Researcher: A loop phenylalanine, flanked by an arginine and a glutamate nearby, marks this site on the gliding motility regulatory protein from Variovorax. The binder is a nanobody, numbered sequentially along its chain.

Target: MTNEPPSSAQQQRKLRVLLVEDDADTLATTLGLLEAMGHWATGVRSAEAAIARFFEGAFDIVMVDIGLPALSGRDFAERLLRDHRVPIVFVTGQAEPAEAMPGTEWLRKPYAVEQLAEVLERSTAQ

Starting binder: ELQLVESGGGLVQAGGSLTVSCAASGFTLSDGITGWSRQAPGKERELVAYIDLLGEPHYEDTVKGRFTISRDNAKNTLYLQMNSLKPEDTAMYYCARSDVDGTIKTYWGQGTQVTVSG

Modeller: The structures and binding effects here, however plausible, are computed rather than measured. Initially, binder Ile33, Leu47, Tyr50, Ala96 and Ser98 surround that phenylalanine, target Phe55. CDR2 meets target Ala52 and Arg53, while CDR3 reaches the helix carrying target Arg79.

Researcher: Does Thr34 to Ser, in CDR1, make a better binder?

Modeller: Yes, it is predicted to, and it is kept. Either residue only grazes target Phe55, so the contacts don't explain the gain.

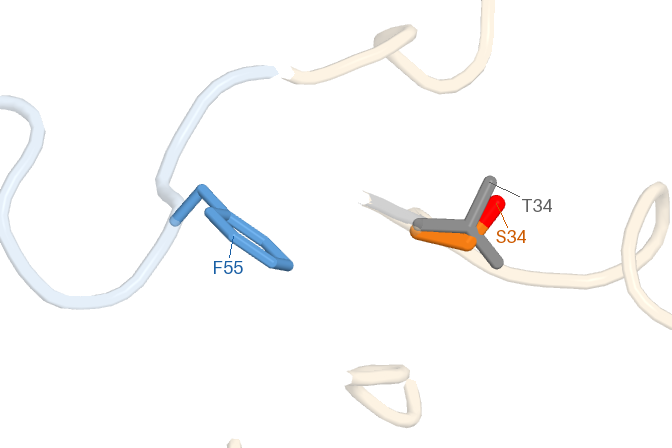
Thr34 to Ser beside target Phe55, with the old side chain gray, the new one orange and the target blue. Each close-up shows one of several predicted models, with close polar atoms joined by dashes; the discussion ignores those that don't recur across predictions.

Researcher: Would you expect Gly35 to Thr in CDR1, with Leu53 to Phe in CDR2, to help engagement?

Modeller: No, they should hinder it greatly. Binder Gly35 brushes target Phe55, and binder Leu53 rests against target Ala52, their backbones hydrogen-bonded. The variant cannot be placed reliably. Added bulk may be responsible, at either position.

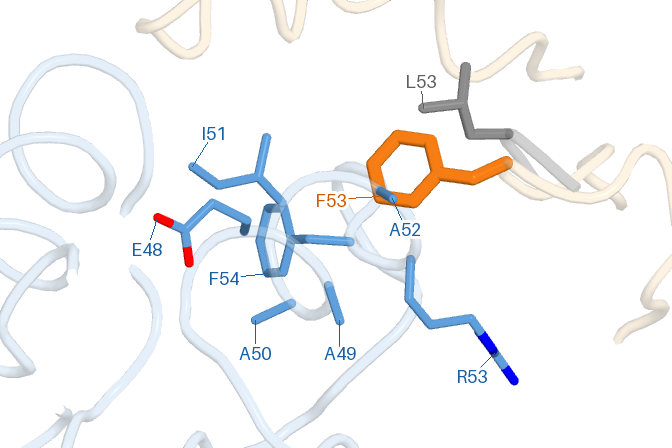
Leu53 to Phe, overlaid on the earlier pose, with target residues Glu48 through Phe54.

Researcher: Where does Tyr50 to Ile, in CDR2, land relative to the best design so far?

Modeller: Far below it in predicted binding. The tyrosine lies against target Phe55 and Ala58 and hydrogen-bonds to the backbone and side chain of target Arg53. With isoleucine no dependable binding mode emerges, perhaps because it offers neither the reach nor the hydroxyl.

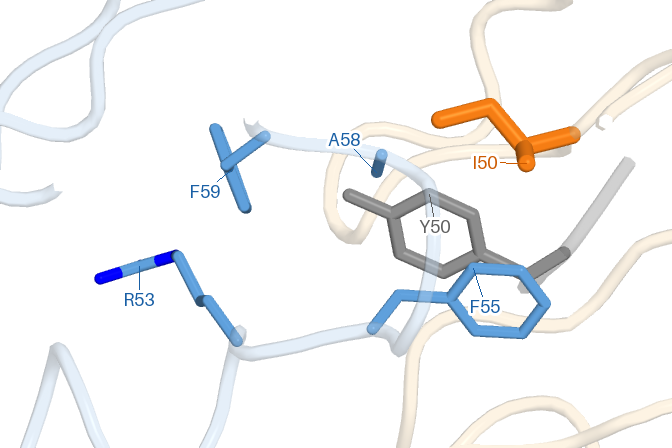
Tyr50 to Ile, with target Arg53, Phe55 and Ala58.

Researcher: Is Tyr50 to Phe expected to keep, gain or lose binding?

Modeller: It is expected to lose some. The ring still meets target Phe55 and Ala58, but the hydrogen bonds to target Arg53 disappear, suggesting that the hydroxyl itself matters.

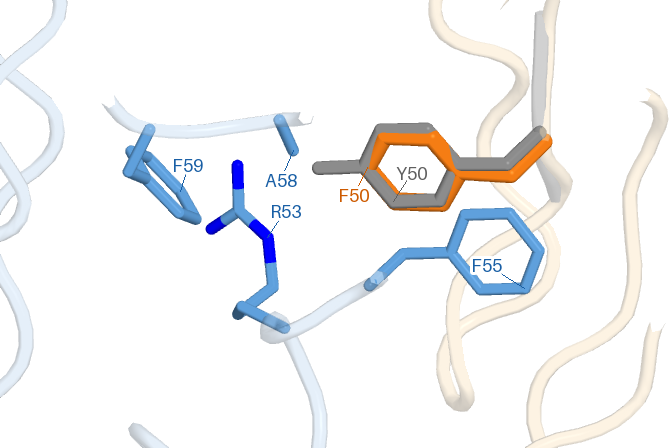
Tyr50 to Phe, with target Arg53, Phe55 and Ala58.

Researcher: What do Leu29 to Ile and Ile33 to Pro, both in CDR1, do to binding?

Modeller: They strengthen predicted binding, and both carry forward. Position 29 has no lasting target contact either way. Binder Ile33 presses against target Ala52, Arg53 and Phe55, whereas proline only skims that stretch, and binder Thr106 now meets target Glu56. Proline may stiffen the loop, but neither substitution can be credited alone.

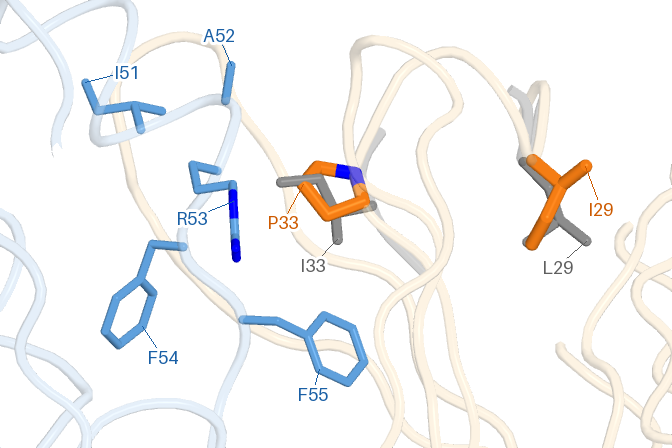
Ile33 to Pro and Leu29 to Ile, with target residues Ile51 through Phe55.

Researcher: Is binding enhanced by Ser34 to Asn in CDR1, with Thr106 to Gly in CDR3?

Modeller: No, it is predicted to be greatly diminished. Position 34 still grazes target Phe55, but glycine gives up the contact with target Glu56. Although binder Pro33 settles against target Phe55, binder Ala96 leaves it, and binder Ile104 loses target Phe76 and Arg79. Glycine might loosen CDR3, though the asparagine could also contribute.

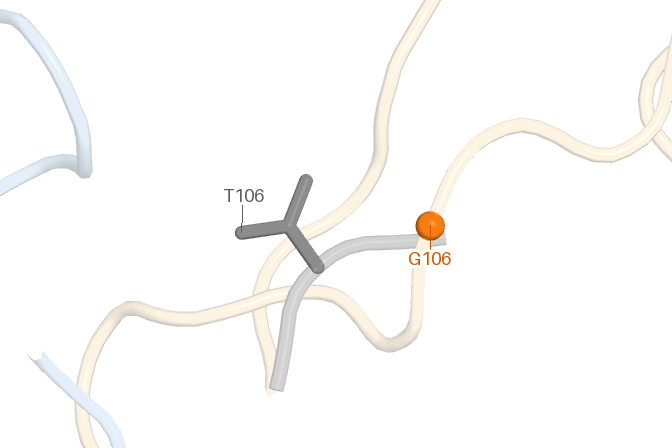
Thr106 to Gly, with the old binder overlaid on the new pose and no target residue near enough to draw.

Researcher: Does Lys105 to Arg, in CDR3, make a better binder?

Modeller: No, they are predicted to be on par, so lysine stays. Arginine keeps the contact with target Asp83 and adds a salt bridge, and the backbone of binder Gly102 hydrogen-bonds to target Arg79. However, binder Tyr50 loses its bond to the target Arg53 side chain, and binder Thr106 leaves target Glu56. These changes may cancel.

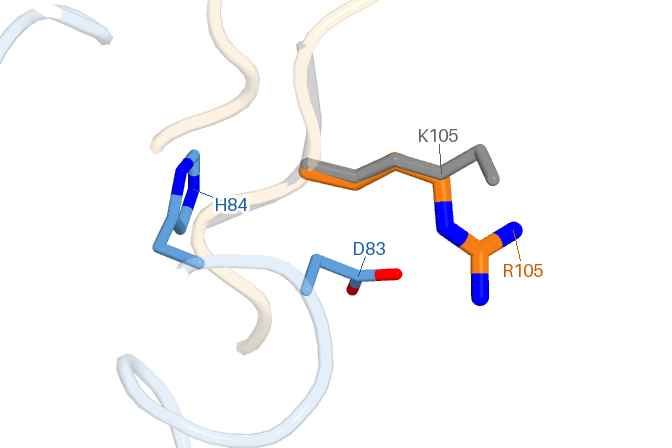
Lys105 to Arg, with target Asp83 and His84.

Researcher: Would Gly35 to Ser in CDR1, with His58 to Val in CDR2, help engagement?

Modeller: No, they should hinder it severely, and no trustworthy arrangement emerges. Binder His58 leans on and hydrogen-bonds to target Arg53, a bond valine's side chain cannot make. Serine might also crowd the space near target Phe55. The effects cannot be separated.

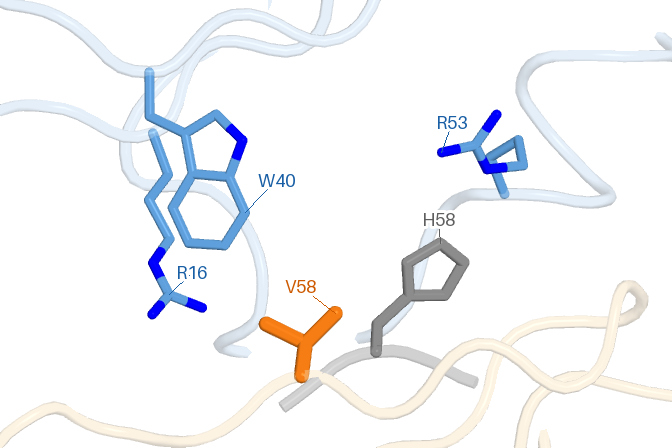
His58 to Val, with target Arg16, Trp40 and Arg53.

Researcher: Where does binder Tyr50 to Met land?

Modeller: Below the best design so far in predicted binding. Methionine reaches target Phe55 but loses target Ala58 and the hydrogen bonds to target Arg53. Binder Thr106 also leaves target Glu56. Hydrophobic contact alone seems unable to replace tyrosine.

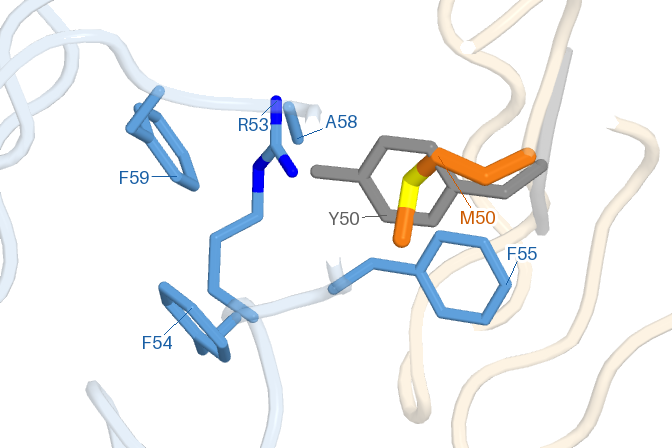
Tyr50 to Met, with target Arg53, Phe55 and Ala58.

Researcher: Should Ala96 to Val, in CDR3, keep, gain or lose binding?

Modeller: It is expected to lose some. Valine still touches target Phe55, now joined by binder Pro33 and Ser98. But binder Glu60 loses its salt bridge to target Arg16, binder Trp108 leaves target Glu56, and binder Asp52 leaves target Arg53. The larger side chain may shift how the nanobody sits.

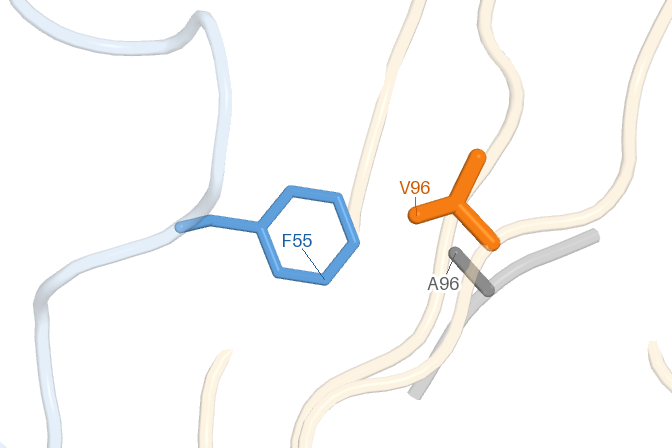
Ala96 to Val, with target Phe55.

Researcher: What does Thr103 to Tyr, in CDR3, do to binding?

Modeller: It strengthens modelled binding and is kept. Threonine scarcely reaches target Arg82, whereas tyrosine lies along target Glu78, Arg79 and Arg82. Binder Ile104 also gains a hydrogen bond between its backbone and that of target Arg79. A broad ring plausibly suits the aliphatic stems of these charged helix residues.

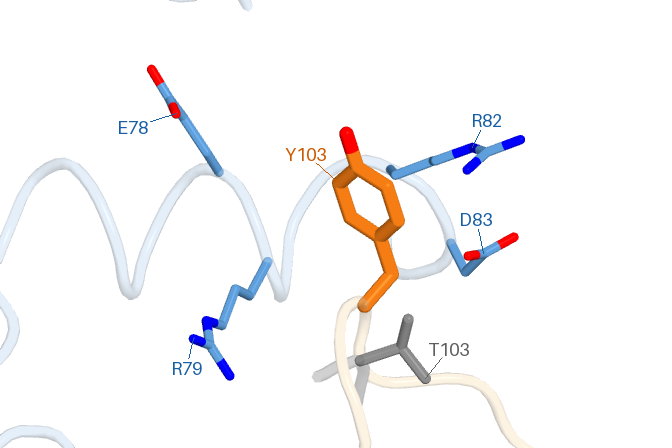
Thr103 to Tyr, with target Glu78, Arg79 and Arg82.

Researcher: Is binding enhanced by Pro33 to Leu in CDR1, with Thr106 to His in CDR3?

Modeller: No, predicted binding falls sharply. Leucine adds target Ala52 and Arg53 to proline's contact with Phe55, and histidine extends beyond target Glu56 to Phe55 and His84, hydrogen-bonding to the latter. Yet binder Tyr103 loses target Glu78 and Arg79, and binder Ile104 loses its backbone bond to that arginine. Either substitution may pry CDR3 away from the helix.

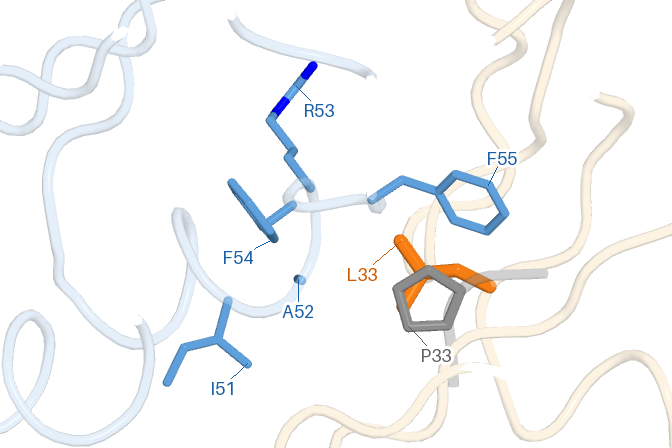
Pro33 to Leu, with target Ala52, Arg53 and Phe55.

Researcher: Does Gly35 to Pro, in CDR1, make a better binder?

Modeller: No, it is predicted to be far poorer, with no reliable placement on the target. Proline adds bulk near target Phe55 and restricts the backbone, and either could be disruptive.

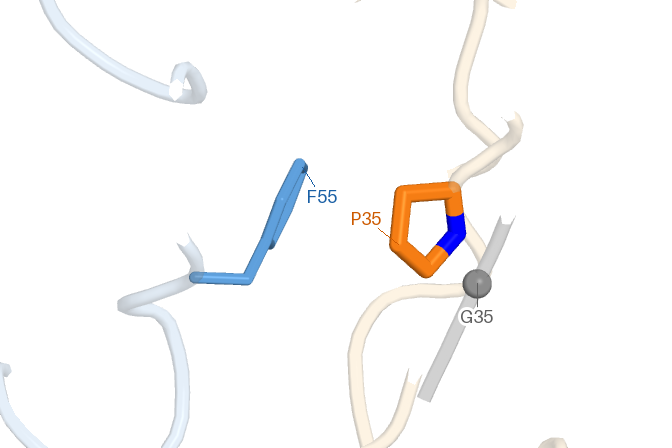
Gly35 to Pro, with target Phe55.

Researcher: Would you expect Leu53 to Tyr, in CDR2, to help engagement?

Modeller: No, it should hinder it greatly. Tyrosine touches target Ala52 and Arg53 but loses leucine's backbone bond to Ala52. Binder His58 releases target Arg53, and binder Tyr50 loses its bond to that arginine's backbone. The ring appears to push CDR2 out of register.

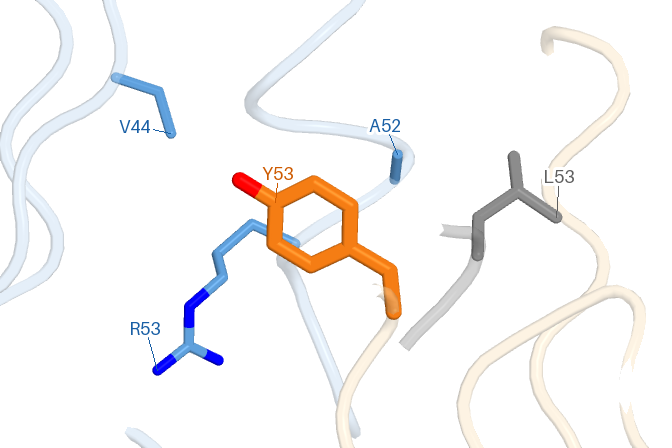
Leu53 to Tyr, with target Val44, Ala52 and Arg53.

Researcher: Where does Thr106 to Ser, in CDR3, land?

Modeller: On par in predicted binding, so threonine stays. Serine keeps the contact with target Glu56 and adds a hydrogen bond, while binder Ala96 replaces Pro33 against target Phe55. Either small hydroxyl side chain seems adequate.

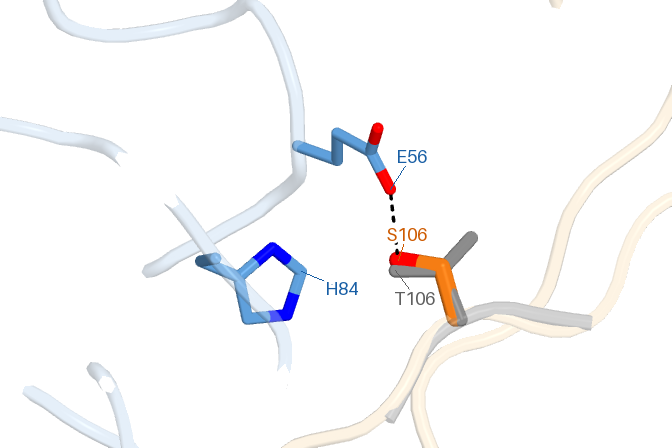
Thr106 to Ser, with target Glu56 and His84.

Researcher: Should His58 to Phe in CDR2, with Val100 to Thr in CDR3, keep, gain or lose binding?

Modeller: They are expected to keep it, and neither is adopted. Position 100 still touches target Ile51, while phenylalanine trades target Arg53 for target Trp40. That arginine loses its side-chain bond to binder Tyr50 but gains salt bridges with the binder's Asp52 and Glu56, which may compensate.

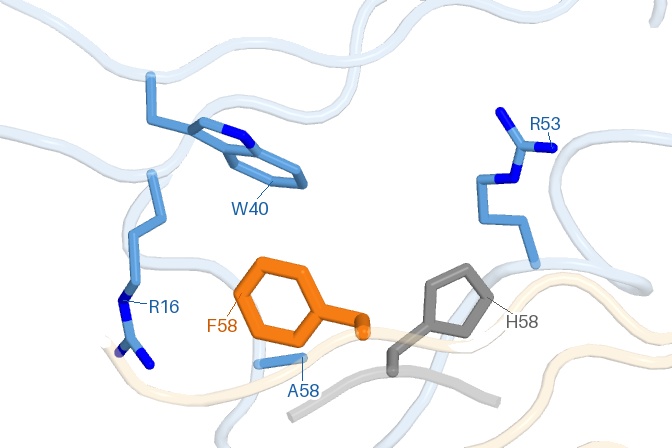
His58 to Phe, with target Arg16, Trp40 and Arg53.

Researcher: Which design is best overall?

Modeller: The one combining Leu29 to Ile, Ile33 to Pro, Thr34 to Ser and Thr103 to Tyr. It is predicted to bind far better than the start, with a confidently modelled interface.

Final binder: ELQLVESGGGLVQAGGSLTVSCAASGFTISDGPSGWSRQAPGKERELVAYIDLLGEPHYEDTVKGRFTISRDNAKNTLYLQMNSLKPEDTAMYYCARSDVDGYIKTYWGQGTQVTVSG

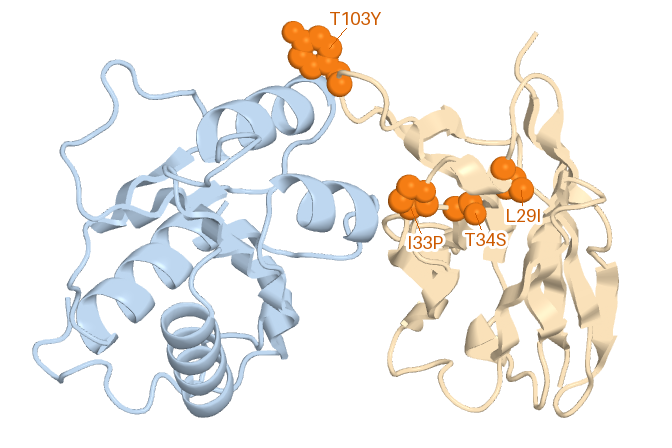
The final complex, with the target pale blue, the binder pale orange and side chains that differ from the start as orange spheres.

Researcher: What does this target want from a binder?

Modeller: Around target Ala52, Arg53 and Phe55, the predictions favor binder Tyr50 for its ring and hydroxyl, Leu53 with its backbone bond, and small residues at 34, 35 and 96. Binder Pro33 is favored together with Ile29. Along the target helix, they favor an aromatic Tyr103 beside the hydrophobic Ile104 in CDR3. Threonine or serine at binder position 106 suits target Glu56, and binder Glu60 pairs with target Arg16.

They disfavor replacing binder Gly35 or Tyr50, putting an aromatic ring at 53, or enlarging 96. Extra local contacts tend not to improve predicted binding when established hydrogen bonds or salt bridges are lost elsewhere.